# A minibinder against a bacterial TlpA family disulfide reductase

The starting design is a 63-residue minibinder that lays its beta strands and their connecting loops across a bacterial TlpA family protein disulfide reductase. Every structure and outcome here is a computed prediction, based on a model's assessment of the interface rather than on measurement.

Target sequence: MTKNSIIPINYIFQLSNKIIKFSFIYLLFVTFNIAQAININNIVRSTNDIWREEKKIKVPNFSLTDLDDNIYTNISTQGKYLVINFWATWCPPCLKEIPTFVKFYEKNKDRILILGLNYEQDDKIAIMEFTDTFMVNYPIILFDDKNRTQFKEFGEIVGMPTTYIYGPNGNLVDYQIGEMNIKDLEKAILK

Starting binder: MKVLKKKNGVILFVSKDKEELIKEAKKYMPDLKIVNEAKYDSSYDILRVWDNGEIYVGYLKIK

Here is the predicted structure of the unmutated complex.
Amino acid sequence: MTKNSIIPINYIFQLSNKIIKFSFIYLLFVTFNIAQAININNIVRSTNDIWREEKKIKVPNFSLTDLDDNIYTNISTQGKYLVINFWATWCPPCLKEIPTFVKFYEKNKDRILILGLNYEQDDKIAIMEFTDTFMVNYPIILFDDKNRTQFKEFGEIVGMPTTYIYGPNGNLVDYQIGEMNIKDLEKAILK
Amino acid sequence: MKVLKKKNGVILFVSKDKEELIKEAKKYMPDLKIVNEAKYDSSYDILRVWDNGEIYVGYLKIK
């Protein structure tokens, strides 16, 4: 009778089953943790989306009259991006951004309305000479008896220039104190 | 060349020619300092000049 020191076939089979069981259990653990992380992340995103919608700042009720006596309201301006730009003729960065707004308005007039709120007390004729010299092509709103009380509807202005951008549905999509460049406008309006 | 005078002592110079702009500004202040920036600043006797696309703009505040 020869003694064989061969590892029993049933021991090899039992060891391979244990490895398969551990691998399967590990896979179930990993997939369960991934599934829980995905589910939690989706719940957090959904909750954040709901709260973002509720926290959205809306365009105020306003009525503004331009240099040509055209009237703009929060209702009449719906369906376009609305750019509210507070500026003054004595404000160098306000002047520097004018060509950017002029070019952007000309190129995107079907999608946007720019209202330039001139936040200074000066004669209408003096402001018109300025806007002609700087080739402004969008509506200008004077700080006059028709408009003065409406400027505060957008909040306190603590610096110049100040720009608010509202989407076509009236939600605030951007707010900037200081000069805007073309990239700032494109990011806010053209995605 | 245009010169726009504001009530608050601000003078704006607008020209397609930067050197013409500077020459005109020196008529108001011969010893002015020139900087190439469009910053809001309450400083007097500094001519701020910048390229505004099709034109140059000069900003000078005098007392």
């Amino acid at each position: 009778m020869t003694k064989n020191s061969i590892i029993p076939i049933n021991y090899i089979f039992q060891l391979s089953n244990k490895i398969i069981k551990f691998s399967f259990i590990y896979l179930l653990f990993v997939t369960f943790n991934i599934a829980q992380a995905i589910n939690i992340n989706n719940i957090v995103r959904s909750t954040n989306d709901i709260w973002r919608e509720e926290k959205k700042i809306k365009v105020p009720n306003f009525s503004l009259t331009d240099l040509d006596d055209n009237i703009y309201t929060n209702i009449s301006t719906q369906g376009k991006y609305l750019v509210i730009n507070f500026w003054a003729t004595w404000c160098p960065p306000c002047l520097k951004e004018i060509p950017t707004f002029v070019k952007f308005y000309e190129k995107n007039k079907d999608r946007i309305l720019i209202l330039g709120l001139n936040y200074e007390q000066d004669d209408k004729i003096a402001i018109m000479e300025f806007t002609d010299t700087f080739m402004v092509n969008y509506p200008i709103i004077l700080f006059d008896d028709k408009n003065r009380t409406q400027f505060k509807e957008f909040g306190e202005i603590v610096g110049m220039p100040t720009t608010y951008i509202y989407g076509p549905n009236g939600n605030l999509v951007d707010y900037q104190i200081g000069e805007m460049n073309i990239k700032d406008l494109e990011k806010a309006i053209l995605k | 060349m245009k010169v726009l005078k504001k009530k608050n002592g601000v003078i704006l110079f607008v020209s397609k020619d930067k050197e013409e702009l500077i020459k005109e500004a020196k008529k108001y202040m011969p010893d002015l300092k020139i900087v190439n920036e469009a910053k809001y600043d309450s400083s007097y006797d500094i001519l701020r000049v910048w390229d505004n696309g099709e034109i140059y703009v000069g900003y000078l505040k005098i007392k």

On one side, binder Leu4, Leu12, Val14 and Val57 cover the target helix bearing Glu129, Phe130, Thr133 and Phe134. On the other, binder Ala38, Tyr40, Trp50, Asn52 and Tyr59 follow the target from Trp90 to Pro99, where a loop runs into a proline-rich helix. Binder Lys6 adds polar links to target Thr89 and Asp122. All substitutions are in the binder, and each mutant is compared with its parent, the best design so far.

## The two target helices

The first mutant changes isoleucine 55 to phenylalanine, in a loop where the isoleucine only grazes target Thr133. In the prediction, this appears to improve binding. Phe55 rests against target Phe134, and the neighbouring binder Glu54 now meets target Met135. The ring probably reaches an aromatic partner that the shorter, branched side chain misses. This mutant becomes the parent.

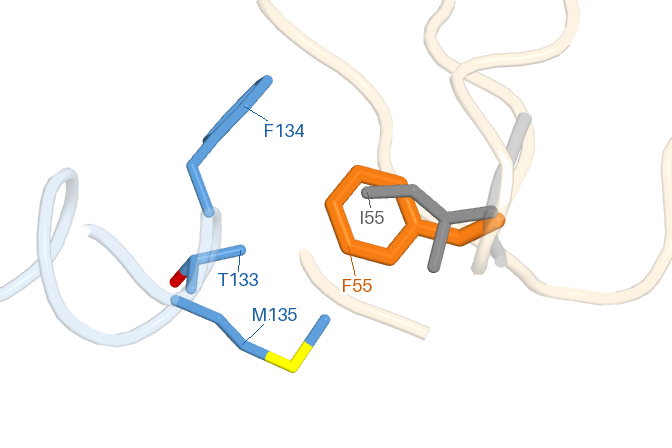
Isoleucine 55 (gray, old) to phenylalanine (orange, new), with target Thr133, Phe134 and Met135 in blue. These views use one predicted model apiece and draw its polar contacts as dashes; some don't hold up in repeat predictions, and the text doesn't count them.

Next, alanine 38 to lysine is paired with phenylalanine 55 to tyrosine. Ala38 sits in a loop against target Pro92 and Lys96, while Phe55 lies on target Phe134. This binder is predicted to fall far short of the parent. Tyr55 reaches target Phe134 and Met135, and the backbones of binder Glu37 and Lys38 hydrogen-bond to target Lys96, but the alanine's packing is gone. Either a long, positive side chain beside that lysine or the added hydroxyl could be responsible.

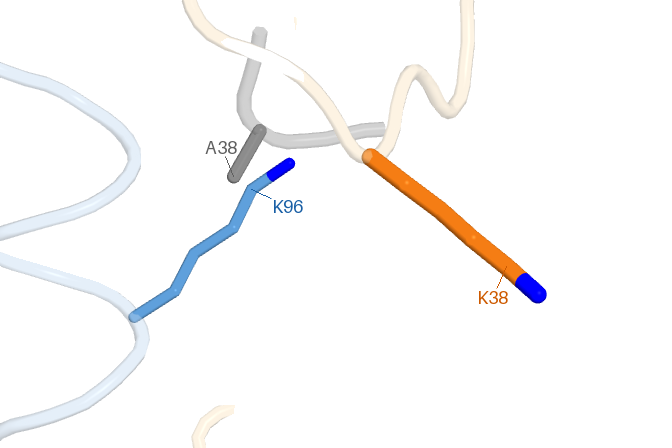
Alanine 38 to lysine near target Lys96, with the old binder superposed on the new pose.

Tryptophan 50 to tyrosine alters the fourth strand, where the indole lies against target Pro92, Leu95 and Lys96. The prediction classes this mutant as strongly affinity-reducing. The binder cannot be placed reliably, so there are no new contacts to read. Presumably a single ring covers this stretch less well than the broad indole.

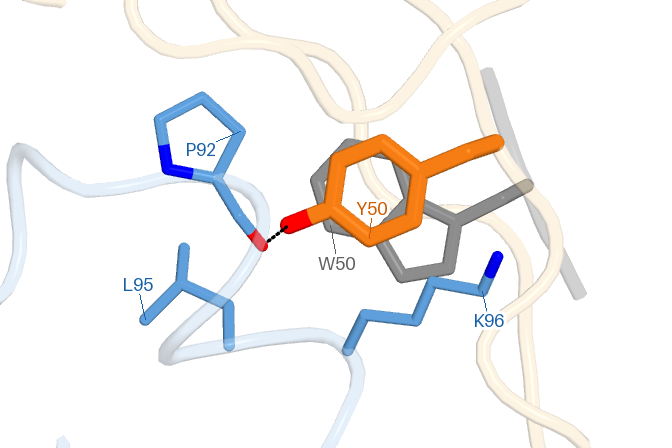
Tryptophan 50 to tyrosine, with target Pro92, Leu95 and Lys96.

## The binder's first strand

Lysine 6 to valine replaces a side chain that hydrogen-bonds to target Thr89 and forms a salt bridge with Asp122. It appears to leave predicted binding about the same. Val6 nestles against target Thr89 and Trp90, while binder Lys7 picks up contacts with target Gln121 and Asp122, including a hydrogen bond to the Gln121 backbone. These gains may offset the lost polar links. The parent keeps Lys6.

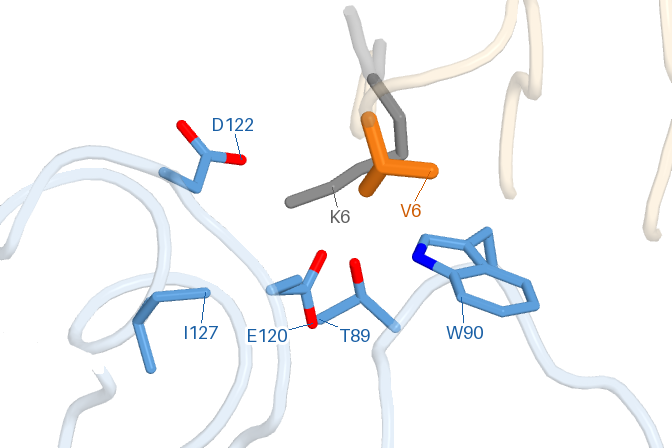
Lysine 6 to valine, with target Thr89, Trp90 and Asp122.

Leucine 4 to lysine changes a residue seated on target Glu129, Phe130 and Thr133. The binder with this substitution is expected to underperform the parent by a wide margin. No dependable docking geometry emerges. Although lysine could in principle pair with Glu129, the leucine's nonpolar packing seems to matter more.

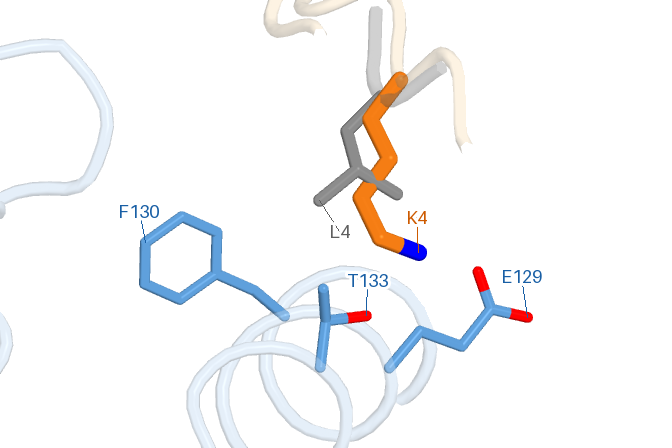
Leucine 4 to lysine, with target Glu129, Phe130 and Thr133.

Another mutant combines leucine 4 to tyrosine, at the same helix contact, with alanine 38 to arginine, against target Pro92 and Lys96. It is classed as a large loss of predicted affinity. Again the binder's position is uncertain. Both replacements are bulkier and might crowd the interface, but their effects cannot be separated.

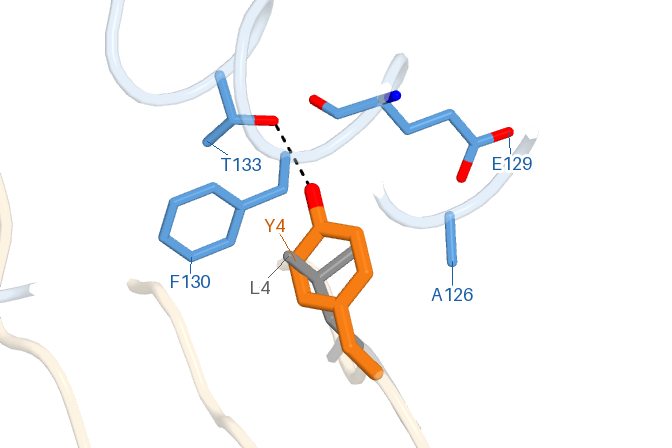
Leucine 4 to tyrosine, with target Ala126, Glu129, Phe130 and Thr133.

## Around target Trp90 and Phe134

Lysine 39 to leucine comes with phenylalanine 55 to leucine. Lys39, a loop residue, only brushes target Pro92, whereas Phe55 leans on target Phe134. Together they appear to impair modelled binding severely. Leu39 stays at the margin, and Leu55 merely skims target Thr133. Binder Glu54 loses target Met135, though binder Lys2 gains a hydrogen bond to Thr133. The missing ring is a plausible cause, but this pair does not isolate it.

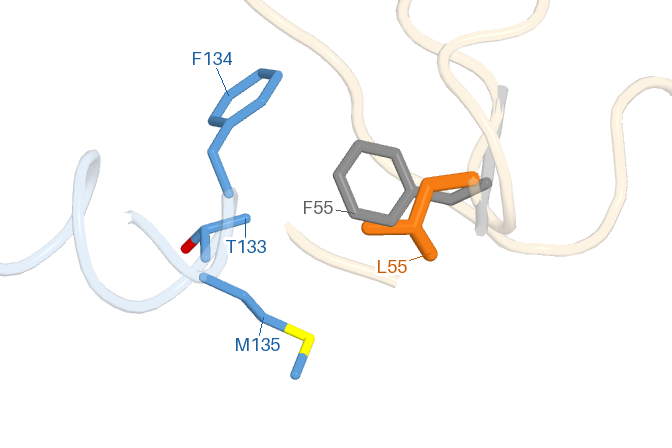
Phenylalanine 55 to leucine, with target Thr133, Phe134 and Met135.

Valine 10 to tyrosine is paired with lysine 39 to aspartate. Val10, on the second strand, touches target Trp90, and Lys39 is at the edge of target Pro92. This binder is predicted to do much worse than the parent. Tyr10 hydrogen-bonds to target Thr89 and the backbone of Thr89 and Trp90, yet binder Lys6 loses its own bond to Thr89, and binder Val14 leaves target Phe134. The new bonds may come at the expense of the wider fit, and the charge reversal at 39 may also contribute.

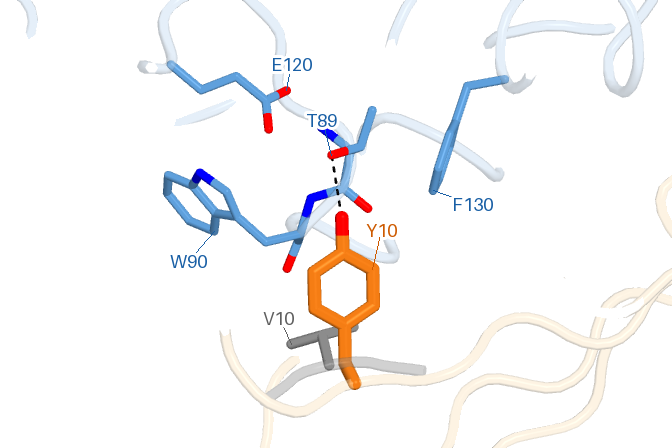
Valine 10 to tyrosine, with target Thr89, Trp90, Glu120 and Phe130.

Lysine 39 to asparagine, at that same peripheral site, accompanies tyrosine 59 to tryptophan. From the fifth strand, Tyr59 contacts target Trp90 and Pro92 and hydrogen-bonds to the Trp90 backbone. The mutant is computed to be affinity-reducing. Trp59 keeps the packing without the hydrogen bond, Asn39 makes only glancing contact, and binder Asn52 loses its bond to the target Leu95 backbone. The tyrosine hydroxyl may help set the binder's position, although either substitution could account for the loss.

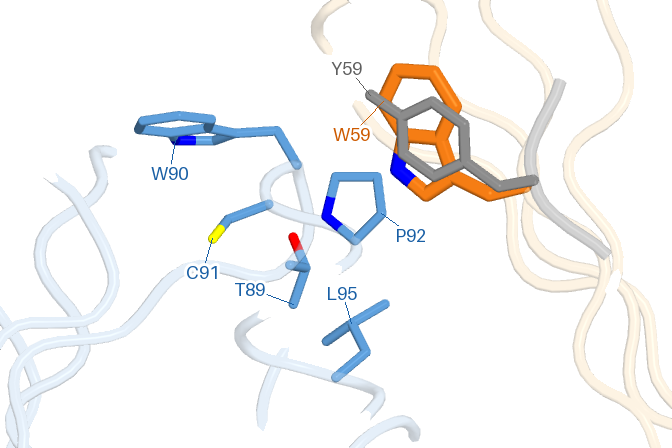
Tyrosine 59 to tryptophan, with target Trp90, Pro92 and Leu95.

## The target's prolines and the Phe134 patch

Tyrosine 40 to leucine is combined with phenylalanine 55 to isoleucine, which restores the starting residue there. In the parent, the loop residue Tyr40 covers target Trp90, Cys91 and Pro93, and Phe55 meets target Phe134. The pair appears to weaken predicted binding greatly. Leu40 retains the same partners, but Ile55 has no lasting contact and binder Glu54 loses target Met135. Undoing the earlier gain probably explains part of the drop.

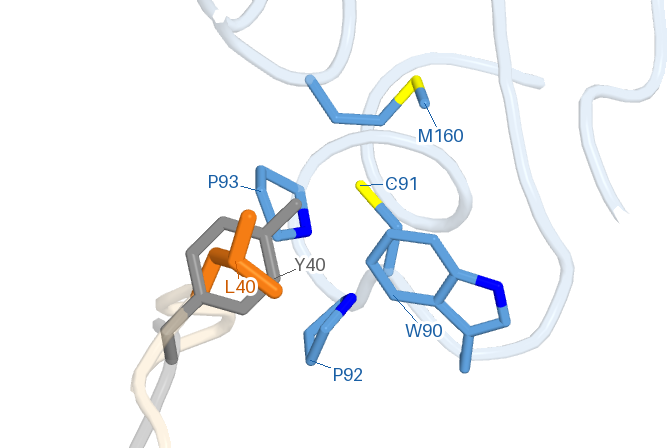
Tyrosine 40 to leucine, with target Trp90, Cys91, Pro92 and Pro93.

Phenylalanine 55 to glutamate puts a carboxylate in place of the ring on target Phe134. The binder with Glu55 is predicted to trail far behind the parent. The glutamate finds no stable partner and the binder shifts: its Val14 leaves target Phe134, Trp50 comes off target Leu95, and Asn52 loses its bond to that leucine's backbone. A charge seems poorly suited to this nonpolar patch, with consequences across the interface.

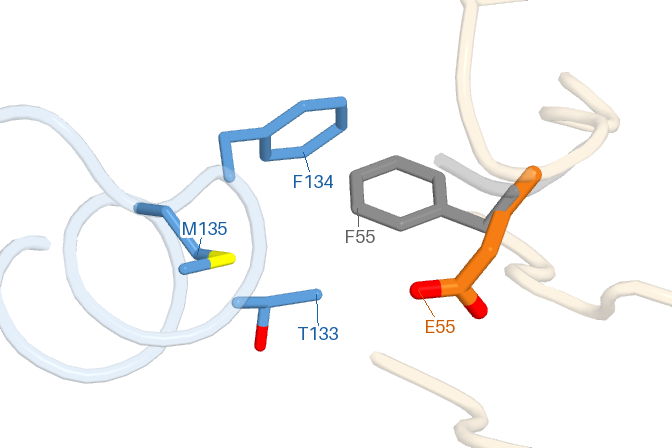
Phenylalanine 55 to glutamate, with target Thr133, Phe134 and Met135.

Tryptophan 50 to phenylalanine and phenylalanine 55 to glutamine alter both the indole on target Pro92, Leu95 and Lys96 and the ring on target Phe134. The prediction is strongly affinity-reducing. Neither new side chain holds a contact, and as the binder moves, its Lys6 loses target Thr89 and its Val14 loses Phe134. Two anchors have probably been weakened at once.

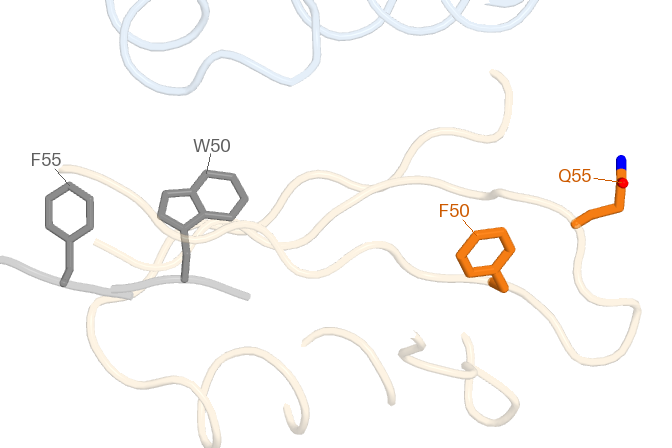
Tryptophan 50 to phenylalanine and phenylalanine 55 to glutamine, with the old binder superposed on the new pose.

Alanine 38 to serine and tyrosine 40 to leucine fall in one loop, where Ala38 meets target Pro92 and Lys96, and Tyr40 meets target Trp90, Cys91 and Pro93. They appear to impair binding in the model. Ser38 keeps the alanine's partners, while Leu40 lies on Trp90 and Pro92. Binder Trp50 loses target Lys96, and the hydrogen bonds from binder Lys6 to target Thr89 and binder Asn52 to target Leu95 disappear. Reshaping this loop may loosen the surrounding fit, though neither substitution is tested alone.

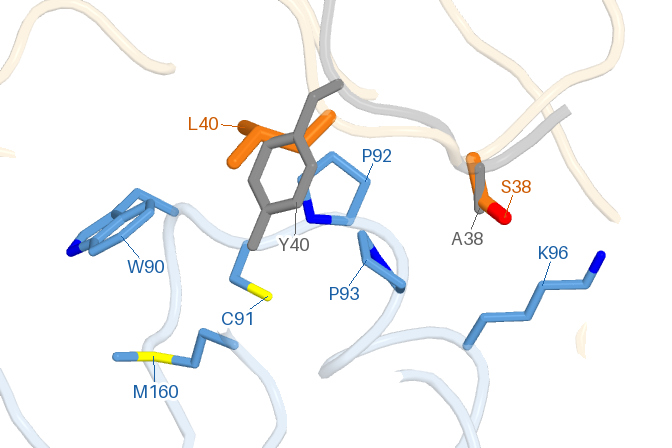
Tyrosine 40 to leucine and alanine 38 to serine, with target Trp90, Pro92, Pro93 and Lys96.

Phenylalanine 55 to leucine now comes by itself, replacing the ring on target Phe134. This binder is expected to underperform the parent substantially. Leu55 makes no persistent contact, and binder Glu54 again loses target Met135. The substitution is therefore enough for a large predicted loss without any change at 39. Hydrophobicity alone seems insufficient, and the ring's reach and flat shape probably matter.

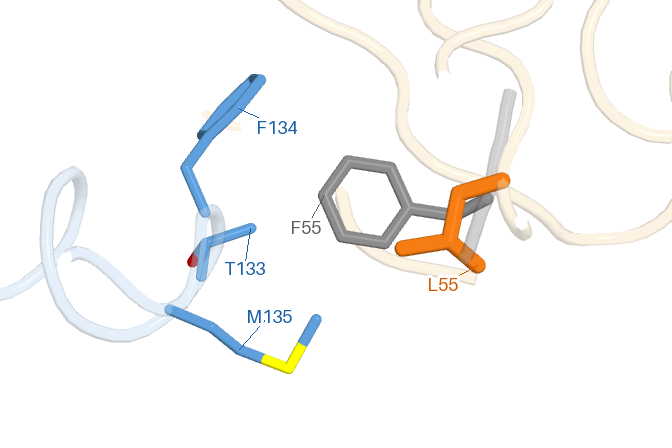
Phenylalanine 55 to leucine, beside target Thr133, Phe134 and Met135.

## The polar edge at target Thr89 and Asp122

Lysine 6 to arginine is paired with glutamate 37 to aspartate. Lys6 links target Thr89 and Asp122, while Glu37 sits in a loop with no consistent target contact. The prediction classes this mutant as affinity-enhancing. Arg6 keeps the hydrogen bond, packing and salt bridge, and Asp37 remains unengaged, so the contacts do not explain the gain. The guanidinium group may offer better bonding geometry, but neither substitution can be credited alone. Both join Phe55 in the new parent.

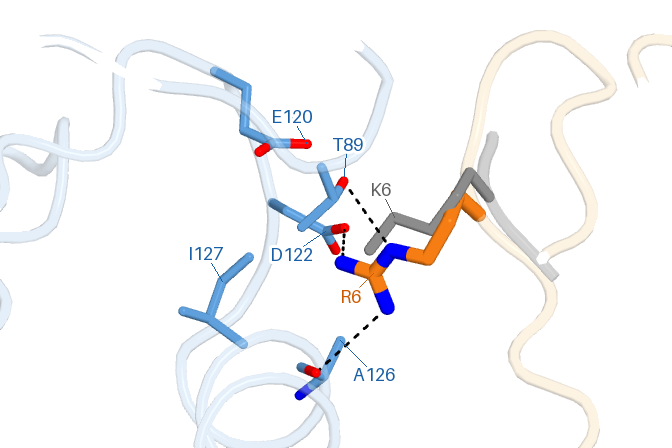
Lysine 6 to arginine, with target Thr89, Glu120 and Asp122.

Arginine 6 to histidine comes with lysine 39 to leucine. Arg6 engages target Thr89 and Asp122, and Lys39 lightly touches target Pro92 and Pro93. The combination appears to impair predicted binding sharply. His6 hydrogen-bonds to target Thr89, Glu120 and Asp122 and rests on Trp90, but the salt bridge is gone, and Leu39 remains peripheral. Since valine at 6 gives up that bridge at no evident cost, its loss is an incomplete explanation. The histidine's fit or the removal of Lys39 may matter.

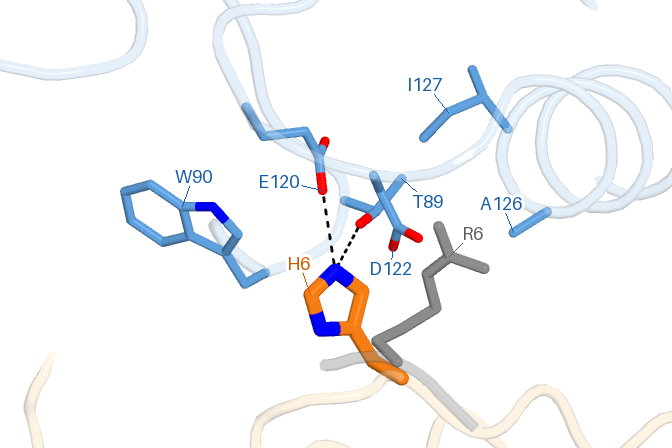
Arginine 6 to histidine, with target Thr89, Trp90, Glu120 and Asp122.

## The nonpolar face

Phenylalanine 55 to lysine replaces a ring that, in this parent, touches both target Phe134 and Met135. The binder with Lys55 is predicted to be far weaker than the parent. It has no trustworthy placement on the target. A flexible, charged chain is probably a poor stand-in for the ring on this greasy surface.

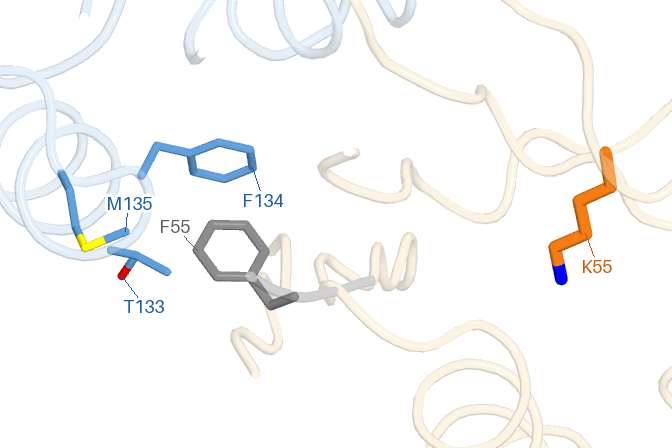
Phenylalanine 55 to lysine, superposed on the earlier design's pose, with target Thr133, Phe134 and Met135.

Leucine 4 to asparagine is combined with tyrosine 40 to phenylalanine. Leu4 lies on target Glu129, Phe130 and Thr133, and Tyr40 on target Trp90, Pro92 and Pro93. The mutant is computed to be strongly affinity-reducing. Phe40 preserves the ring's contacts, but Asn4 disengages. Binder Lys2 and Val14 lose target Thr133 and Phe134 respectively, and binder Asn52 loses its bond to target Leu95. Position 4 is the likelier cause, given the earlier lysine result there, though the missing hydroxyl at 40 could contribute.

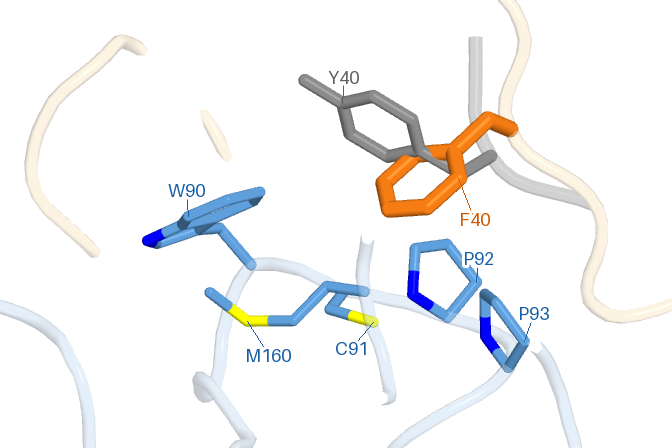
Tyrosine 40 to phenylalanine, with target Trp90, Pro92 and Pro93.

## The whole interface

The best design carries lysine 6 to arginine, glutamate 37 to aspartate and isoleucine 55 to phenylalanine. It is predicted to bind far better than the starting design, and its interface is modelled with confidence.

Final binder: MKVLKRKNGVILFVSKDKEELIKEAKKYMPDLKIVNDAKYDSSYDILRVWDNGEFYVGYLKIK

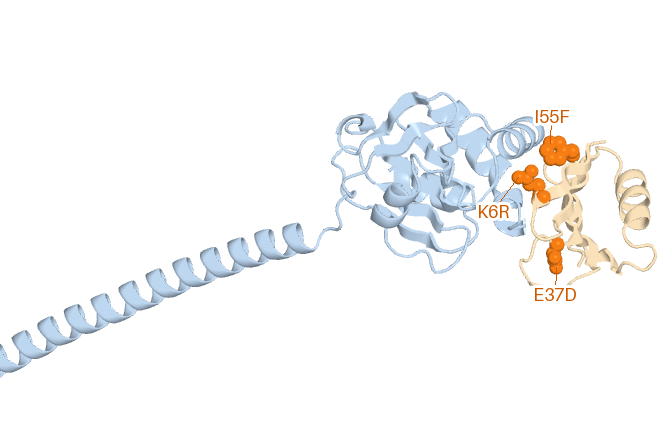
The final complex, with the target pale blue, the binder pale orange and side chains that differ from the start as orange spheres.

The predictions favor a binder that spreads nonpolar side chains over both target helices and the Trp90 loop. The clearest preferences come from single substitutions: phenylalanine at binder position 55 against target Phe134 and Met135, tryptophan at 50 across target Pro92, Leu95 and Lys96, and leucine at 4 beside target Phe130. Binder Leu12, Val14 and Val57 complete that surface but are never varied.

Paired substitutions suggest, less firmly, keeping the binder's small Ala38 and Val10, its Lys39, an aromatic Tyr40 by the target prolines, and Tyr59 with its hydrogen bond to the target Trp90 backbone. Position 6 accepts lysine or valine, and does best as arginine facing target Thr89 and Asp122, in company with binder Asp37.

The predictions argue against aliphatic or charged residues at 55, a smaller ring at 50, and a charge at 4. Nor do they reliably reward added hydrogen bonds, so any new polar contact should leave the existing packing intact.